Designing a helical minibinder for a Copia-like N-terminal domain

This site asks a binder to cover exposed hydrocarbon while accommodating the polar and charged groups around it. The target, a retrotransposon Copia-like N-terminal domain-containing protein from the Heliantheae alliance, presents a largely helical face with leucines set among serines, threonines and basic residues. All structures and outcomes here are model predictions, untested by experiment.

Target: MAKDDIPDPSASKPNPLHPAYSVSNIQTKIRVLDGSKVTYSSWVTLFRLHLLAYKVLDHITGAPPPIATSPDLPCWQELDALVLQWIYSTVSDELLNRILAPNTIAYTAWSKLEKIFLSNKKA

Starting design, 79 residues: NEDSEDEEELEEIAEEFIEYAKEEFEELIEKGEFDEEDREYYINIFEYLLEVIEDKDSETFQELKYLVRELIERLENAN

Co-folded model of the target and the binder:
């Protein structure tokens, strides 16, 4: 077999075996959080279950991203964008408007959502 | 170390998920707001949990699988 290990620009692509890339429609698994019919508690636990199952739970724990020179950063950024998209697509339009931000990471959106619900819960 | 810590976290998340999802659909049934879309949804997310824990065989996970299958059957017969 010829060794076709020539690096190409796509070598920084995420690992195609990473399970998070197999998720095609998260709304079939996670109903939209609205704070009334779908409670934050049930949404959070299902979301955490989903992230653990797809090996991306660390994106919502506050773990720091890889440093800028790390060869892992492009992979991490693509996985983080998937988690961020999953958060944005499973909250109501009202909640989305409150947490949406440019150039952000999943942990930031997660933290904003948490503040909306948990800071008011035991006031 | 890593495998046992991952299983402990999965067990904890699974137990919390079951508790909150069960409370949620029971509230909908009690209020008379439980419809076919809700039934399909809760069955689907409990089946998803079974898929996630399929390869876990500890006594605790066997008990969780049994509980979830019982909840699915209950949901199939709701209303």
């Amino acid at each position: 077999m010829a060794k076709d290990d020539i690096p190409d620009p796509s070598a920084s692509k995420p690992n195609p075996l990473h399970p998070a890339y197999s998720v095609s429609n998260i709304q079939t698994k996670i109903r939209v959080l609205d704070g009334s019919k779908v409670t934050y508690s049930s949404w959070v636990t299902l979301f955490r279950l989903h992230l653990l199952a797809y090996k991306v739970l660390d994106h919502i724990t506050g773990a720091p991203p890889p440093i800028a020179t790390s060869p892992d950063l492009p992979c991490w950024q693509e996985l983080d964008a998937l988690v961020l998209q999953w958060i944005y697509s499973t909250v109501s339009d009202e909640l989305l408007n409150r947490i949406l931000a440019p150039n952000t990471i999943a942990y930031t959106a997660w933290s904003k959502l948490e503040k909306i619900f948990l800071s008011n819960k035991k006031a | 170390n890593e495998d046992s810590e991952d299983e402990e976290e999965l067990e904890e998340i699974a137990e919390e998920f079951i508790e909150y999802a069960k409370e949620e659909f029971e509230e909908l049934i009690e209020k008379g707001e439980f419809d076919e879309e809700d039934r399909e949804y809760y069955i689907n997310i409990f089946e998803y949990l079974l898929e996630v824990i399929e390869d876990k065989d500890s006594e605790t996970f066997q008990e969780l699988k049994y509980l979830v299958r019982e909840l699915i059957e209950r949901l199939e017969n709701a209303n």

Each mutant is made from the best design so far, the incumbent, and compared with it. Swaps always refer to the binder.

Glu24Gln alters a first-helix residue that hydrogen-bonds to target Ser42 and Thr39, including the Thr39 backbone. The calculation strongly disfavors it. No reliable placement of the binder emerges, so the new contacts are unknown; the hydrogen bonds may depend on a charged acceptor in this design.

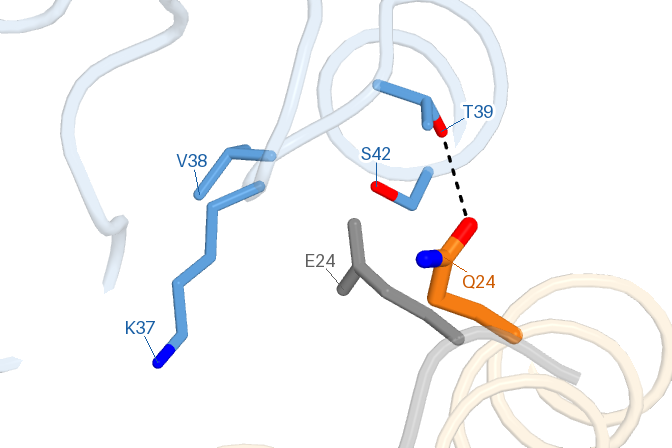
Glu24Gln near target Thr39 and Ser42, with the old side chain gray, the new one orange and target residues blue. These views use one predicted model apiece and draw its polar contacts as dashes; the text goes by what most predictions agree on, which may be fewer bonds.

Tyr48Phe removes the hydroxyl from a second-helix ring that touches target Lys29, Leu46 and His50 and hydrogen-bonds to the histidine. The mutant ranks far higher and becomes the incumbent. The ring now lies against target Leu49, His50 and Tyr54, and binder Phe17 also reaches target Leu49. Without a hydroxyl to satisfy, the ring is probably free to take a better nonpolar seat.

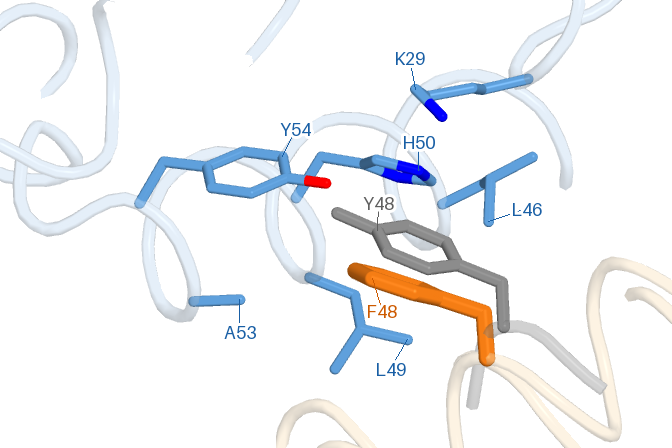
Tyr48Phe with target Lys29, Leu46, Leu49, His50 and Tyr54.

Ile45Tyr enlarges a second-helix residue resting on target Leu46. Predicted affinity decreases sharply. The tyrosine reaches target Lys29, Ile30, Leu46 and Leu49 and bonds to the backbone of Leu46 and His50, but binder Glu24 loses its bonds to target Thr39 and Ser42. The bulky ring may gain its contacts at the expense of the overall fit.

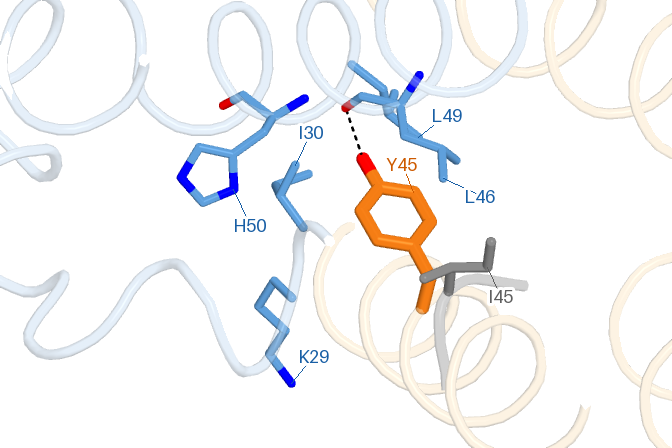
Ile45Tyr among target Lys29, Ile30, Leu46, Leu49 and His50.

Tyr41Asp + Ile45Leu changes that same isoleucine along with a second-helix tyrosine that lies against target Arg31 and hydrogen-bonds to its backbone. The pair scores far below the incumbent. The binder repositions, with Asp41 forming a salt bridge to target Lys29 and Leu45 moving to target His50 and Tyr54. Losing the original Arg31 and Leu46 contacts may explain the drop, though the two effects cannot be separated.

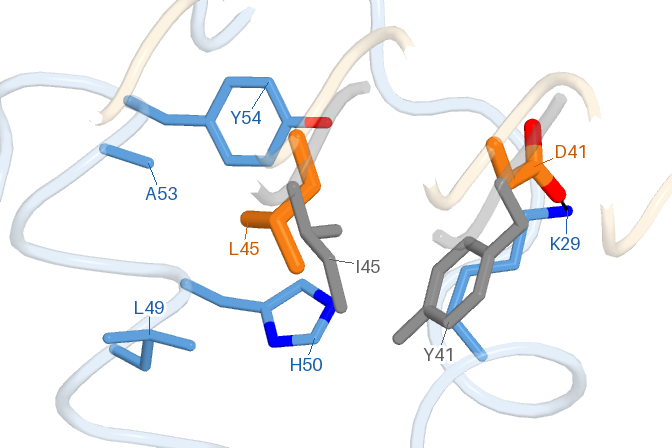
Tyr41Asp + Ile45Leu near target Lys29, His50 and Tyr54, with the old binder overlaid on the new pose.

Leu10Phe + Phe48Asn replaces a first-helix contact with target Leu52 and the ring against target Leu49, His50 and Tyr54. This mutant ranks lower. The binder sits differently: Phe10 touches target Leu52 and Leu57, while Asn48 meets only target Ala53. A small amide seems a poor substitute for the ring, but either swap could contribute.

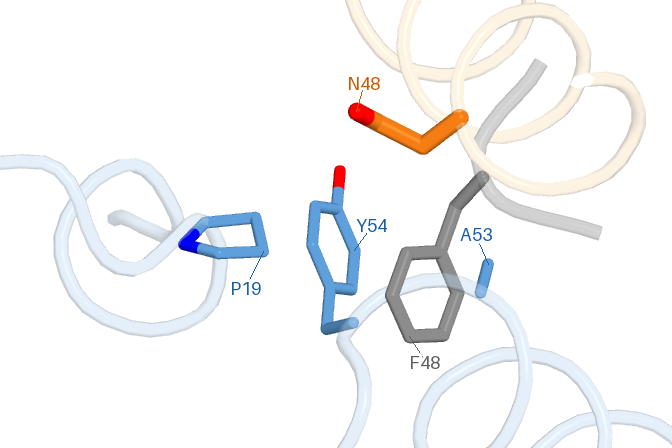
Phe48Asn with target Pro19, Ala53 and Tyr54, the old binder superimposed on the new pose.

Tyr41Leu changes only the tyrosine alongside target Arg31. It is computed to be highly unfavorable. Leucine still touches the arginine but cannot make the backbone hydrogen bond, and binder Phe17 loses target Leu49. The position appears to need more than hydrophobicity, perhaps the hydroxyl or a flat ring beside the arginine.

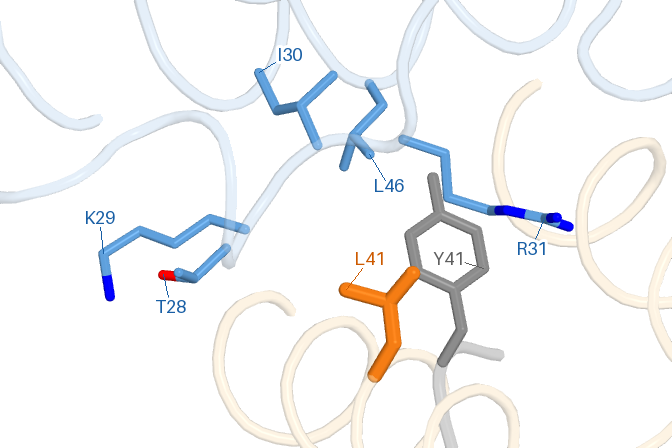
Tyr41Leu beside target Arg31 and its neighbors Lys29 and Ile30.

Leu28Lys puts a charge on a first-helix residue that touches target Lys37. Predicted affinity is essentially unchanged, and the incumbent stays. The new lysine bonds to the Lys37 backbone but approaches the like-charged target Arg31, and binder Asp38 loses its salt bridge to Lys37. Gain and losses may cancel.

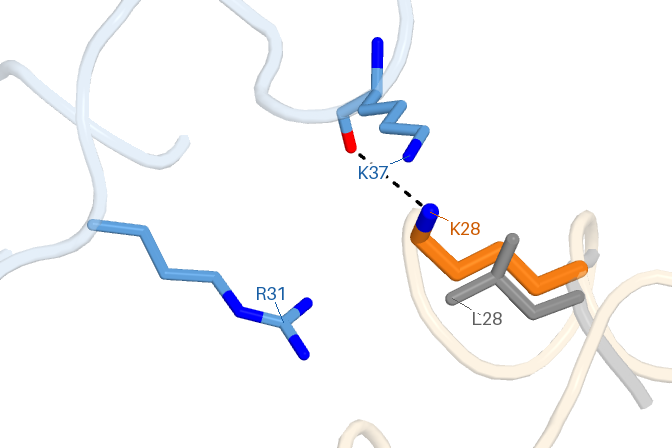
Leu28Lys with target Arg31 and Lys37.

Phe48Tyr + Leu49Phe restores the hydroxyl to the ring beside target Leu49, His50 and Tyr54, and enlarges the adjacent binder leucine, which also touches target Leu49. The calculation disfavors this by a wide margin. Tyr48 returns to target Lys29 and Leu46 and its His50 hydrogen bond, while Phe49 keeps the leucine's partner. Undoing the earlier gain could account for the result, leaving the effect of Phe49 unknown.

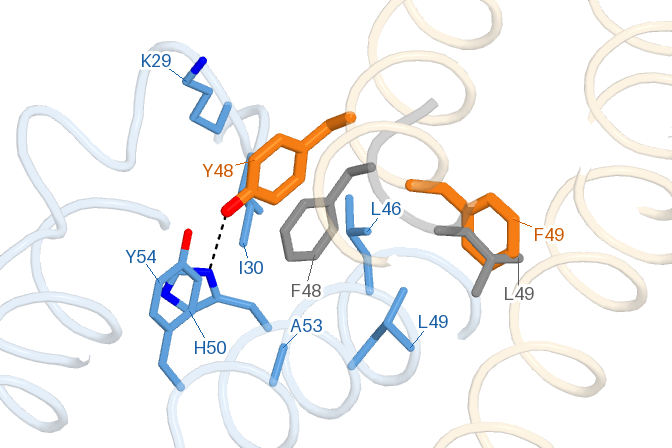
Phe48Tyr + Leu49Phe with target Lys29, Leu46, Leu49, His50 and Tyr54.

Phe17Leu + Tyr20Asn shrinks two first-helix aromatics, the former touching target Thr45, Leu46 and Leu49, the latter Ser41, Ser42 and Thr45. Predicted affinity increases, and both swaps are carried forward. Leu17 keeps Thr45 and Leu46, and Asn20 hydrogen-bonds to Ser41. Binder Glu16 turns to bond with target Thr45, Glu9 takes over its salt bridge to target Arg48, and Glu24 lets go of target Thr39. Smaller side chains may let the helix settle better here, although neither swap can be credited alone.

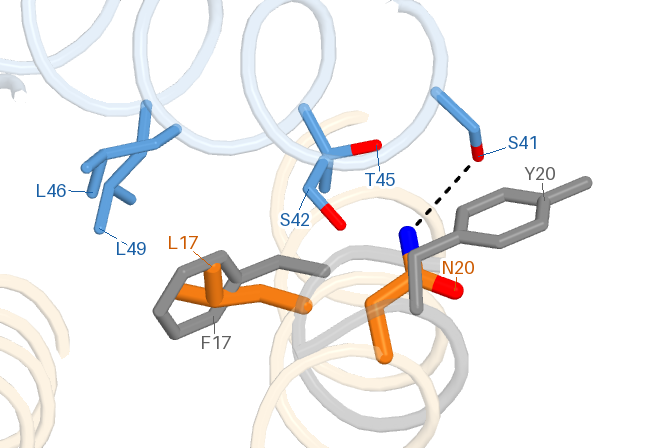
Phe17Leu + Tyr20Asn across from target Ser41, Ser42, Thr45, Leu46 and Leu49.

Asn20Leu replaces the amide that bonds to target Ser41. The mutant ranks about level with the incumbent and is not kept. Leucine rests against target Ser41 and Thr45, while binder Glu16 loses its Thr45 hydrogen bond. Nonpolar contact apparently serves about as well as hydrogen bonding here.

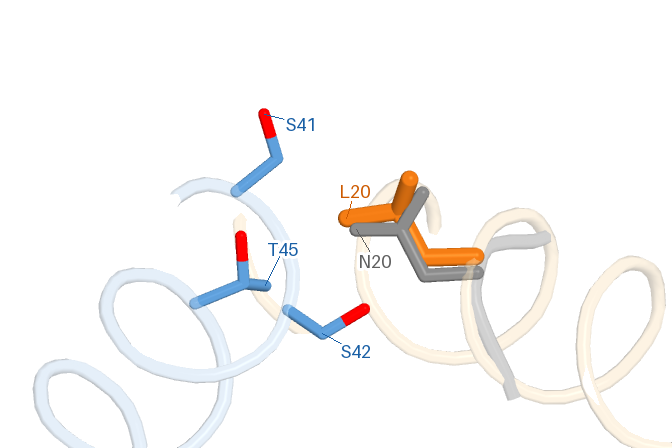
Asn20Leu with target Ser41, Ser42 and Thr45.

Glu7Asp + Ser58Gly alters a first-helix residue and a loop residue, neither in lasting contact with the target. The pair is computed to be neutral, so the incumbent stands. Both replacements also stay clear of the target, which likely explains the indifference.

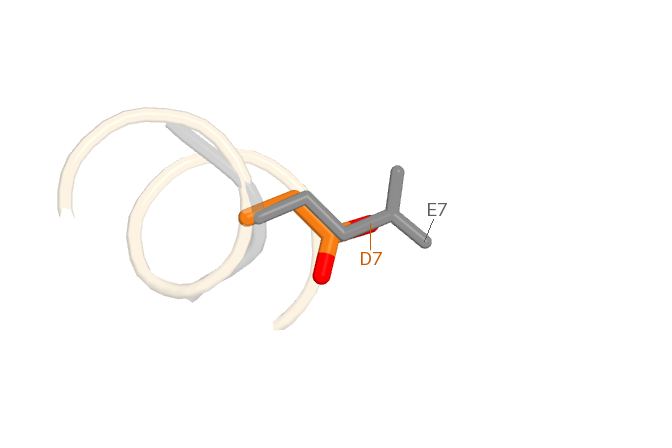
Glu7Asp, with no target residue near enough to draw.

Ile13Arg changes a first-helix side chain nestled against target Arg48, Leu49 and Leu52. It scores far below the incumbent. Those contacts disappear, the new positive charge sits near Arg48, and binder Glu16 loses target Thr45. Repulsion and lost nonpolar contact probably both count against it.

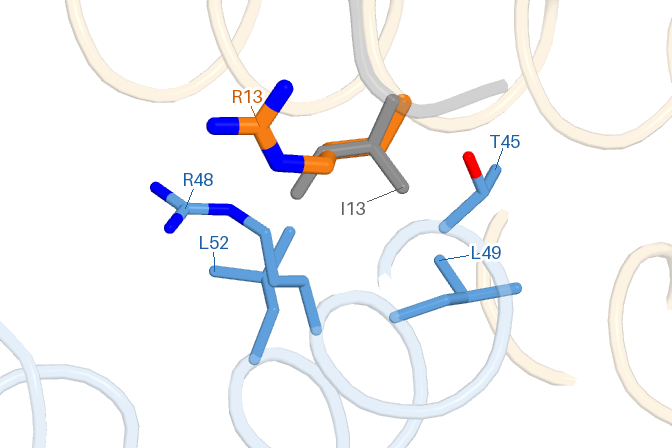
Ile13Arg with target Thr45, Arg48, Leu49 and Leu52.

Glu16Asp + Phe48Ser shortens the glutamate bonded to target Thr45 and removes the ring, which by now touches target Leu49, His50, Ala53 and Tyr54. Predicted affinity decreases steeply. Asp16 only grazes Thr45 and Ser48 only grazes His50, while binder Asn20 switches from target Ser41 to Thr45. Both replacements look too short for their partners, and the cost cannot be divided between them.

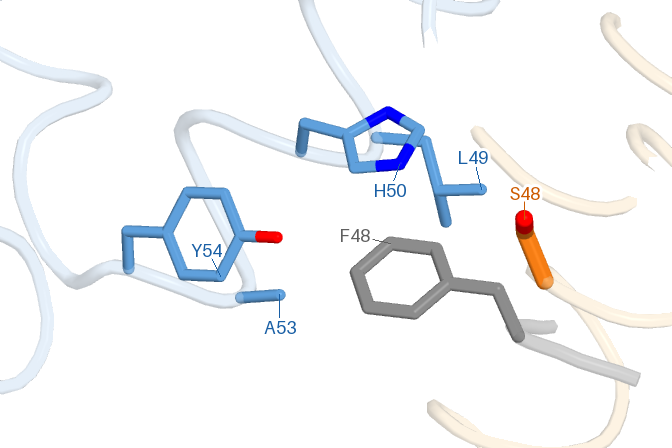
Phe48Ser facing target Leu49, His50, Ala53 and Tyr54.

Ile13Val + Asp38Asn trims the residue against target Arg48, Leu49 and Leu52 and neutralizes a second-helix aspartate salt-bridged to target Arg31. The calculation shows no real preference, and neither swap is adopted. Valine keeps the isoleucine's partners and asparagine hydrogen-bonds to Arg31, so both seem to do the old jobs adequately.

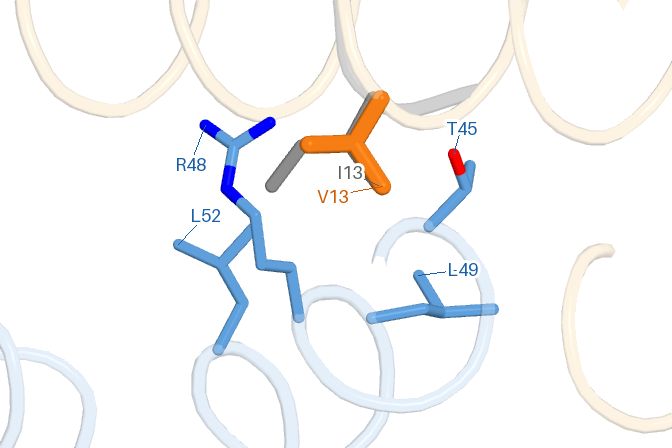
Ile13Val with target Thr45, Arg48, Leu49 and Leu52.

Ile13Lys + Asp38Leu revisits the same nonpolar contact and salt bridge. The mutant ranks far lower, and the model cannot place it with confidence. Lysine plausibly shares arginine's problem near target Arg48, and leucine offers target Arg31 no polar partner, but there are no dependable contacts to confirm either idea.

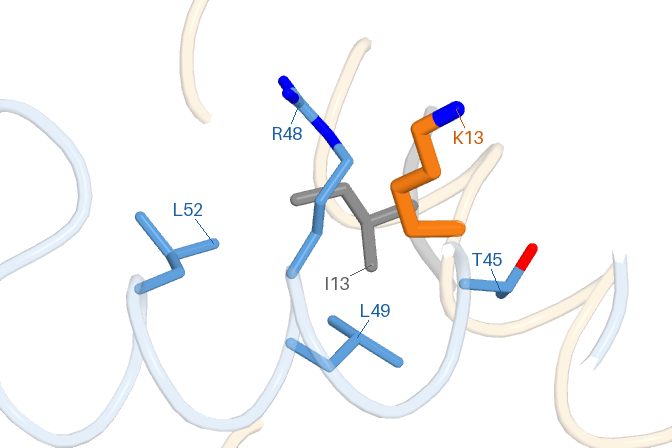
Ile13Lys near target Arg48, Leu49 and Leu52.

Glu37Asp shortens a second-helix residue that just brushes target Arg31. Predicted affinity holds steady, leaving the incumbent in place. Aspartate makes similarly marginal contact, suggesting that little depends on side-chain length here.

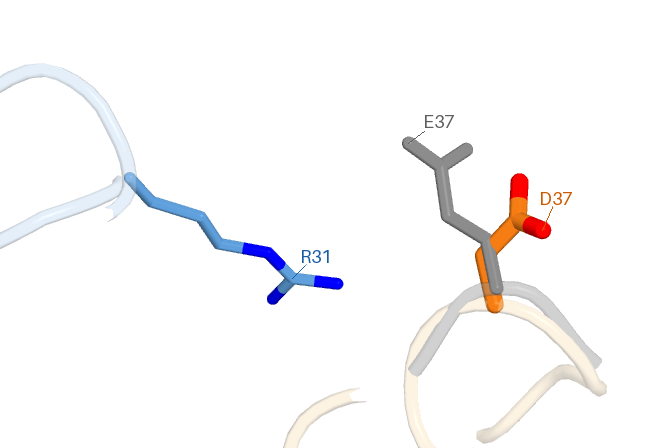
Glu37Asp and target Arg31.

Ile13Leu + Leu17Thr reshapes the contact with target Arg48, Leu49 and Leu52 and shrinks the neighbor touching target Thr45 and Leu46. It scores on a par with the incumbent and is not retained. Leu13 keeps the old partners and adds Thr45, Thr17 moves to target Leu49, and binder Asn20 loses its bond to target Ser41. The two residues may simply share out the surface differently.

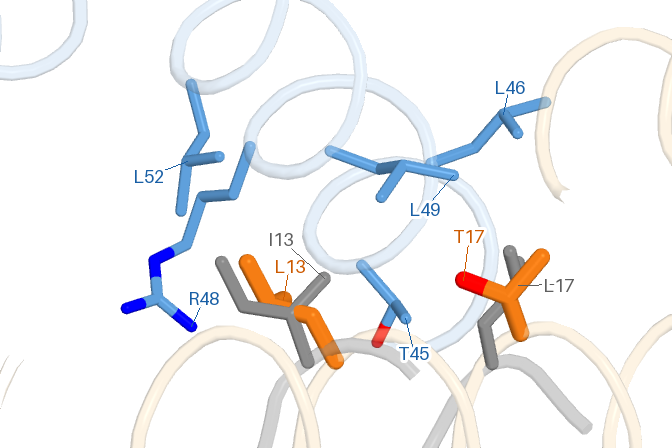
Ile13Leu + Leu17Thr with target Thr45, Leu46, Arg48, Leu49 and Leu52.

Glu15Lys reverses the charge of a first-helix residue with no persistent target contact. The calculation is indifferent, and the incumbent remains. Lysine finds no partner either, so its charge probably has little bearing on the interface.

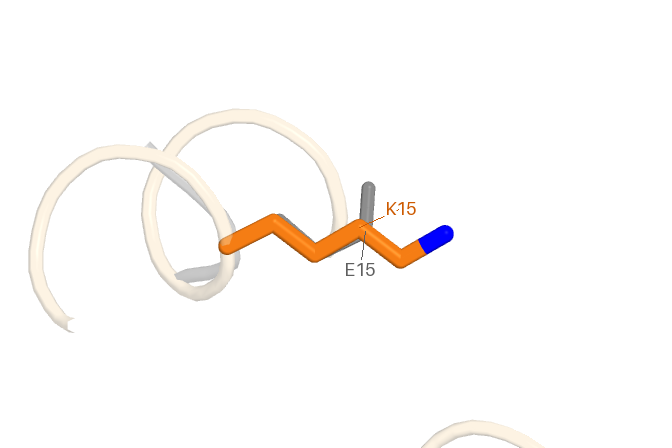
Glu15Lys, with no target residue within drawing range.

The best design overall is Phe17Leu + Tyr20Asn + Tyr48Phe, which ranks far higher than the start and has a confidently predicted interface.

Final design: NEDSEDEEELEEIAEELIENAKEEFEELIEKGEFDEEDREYYINIFEFLLEVIEDKDSETFQELKYLVRELIERLENAN

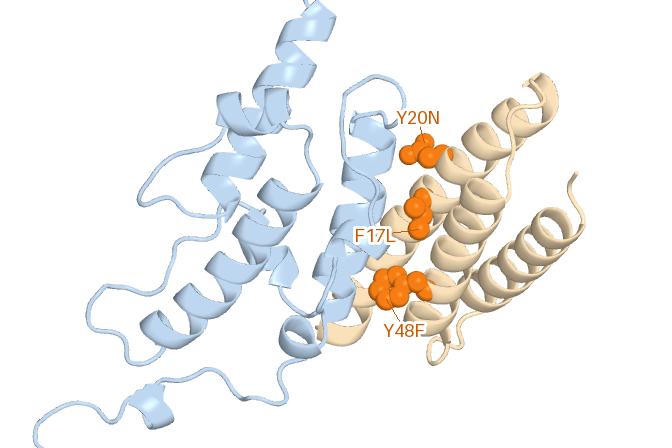
The final complex, with the target pale blue, the binder pale orange and side chains that differ from the start as orange spheres.

The predictions favor a nonpolar center over target Leu46, Leu49 and Leu52, supplied by binder Leu10, Ile13, Leu17, Ile45, Leu49 and Phe48. Position 48 does best as phenylalanine against target His50 and Tyr54: tyrosine ranks far lower despite its hydrogen bond, and both mutants with a small polar residue there also lose, though each carries a second swap. Position 13 suits an aliphatic side chain, with valine and leucine tolerated in paired swaps. Position 45 is best left as isoleucine, and the smaller pair at 17 and 20 is favored over the original aromatics, with asparagine or leucine serving at 20.

Around that center, the predictions favor Tyr41 and a hydrogen-bond acceptor at 38 for target Arg31, and Glu24 for target Ser42. Binder Glu9 and Glu16 pair with target Arg48 and Thr45, although neither is varied alone. Binder positions 7, 15, 28, 37 and 58 tolerate the swaps tried. The changes to avoid, by these calculations, are positive charge at 13, tyrosine at 45 or 48, leucine at 41 and glutamine at 24.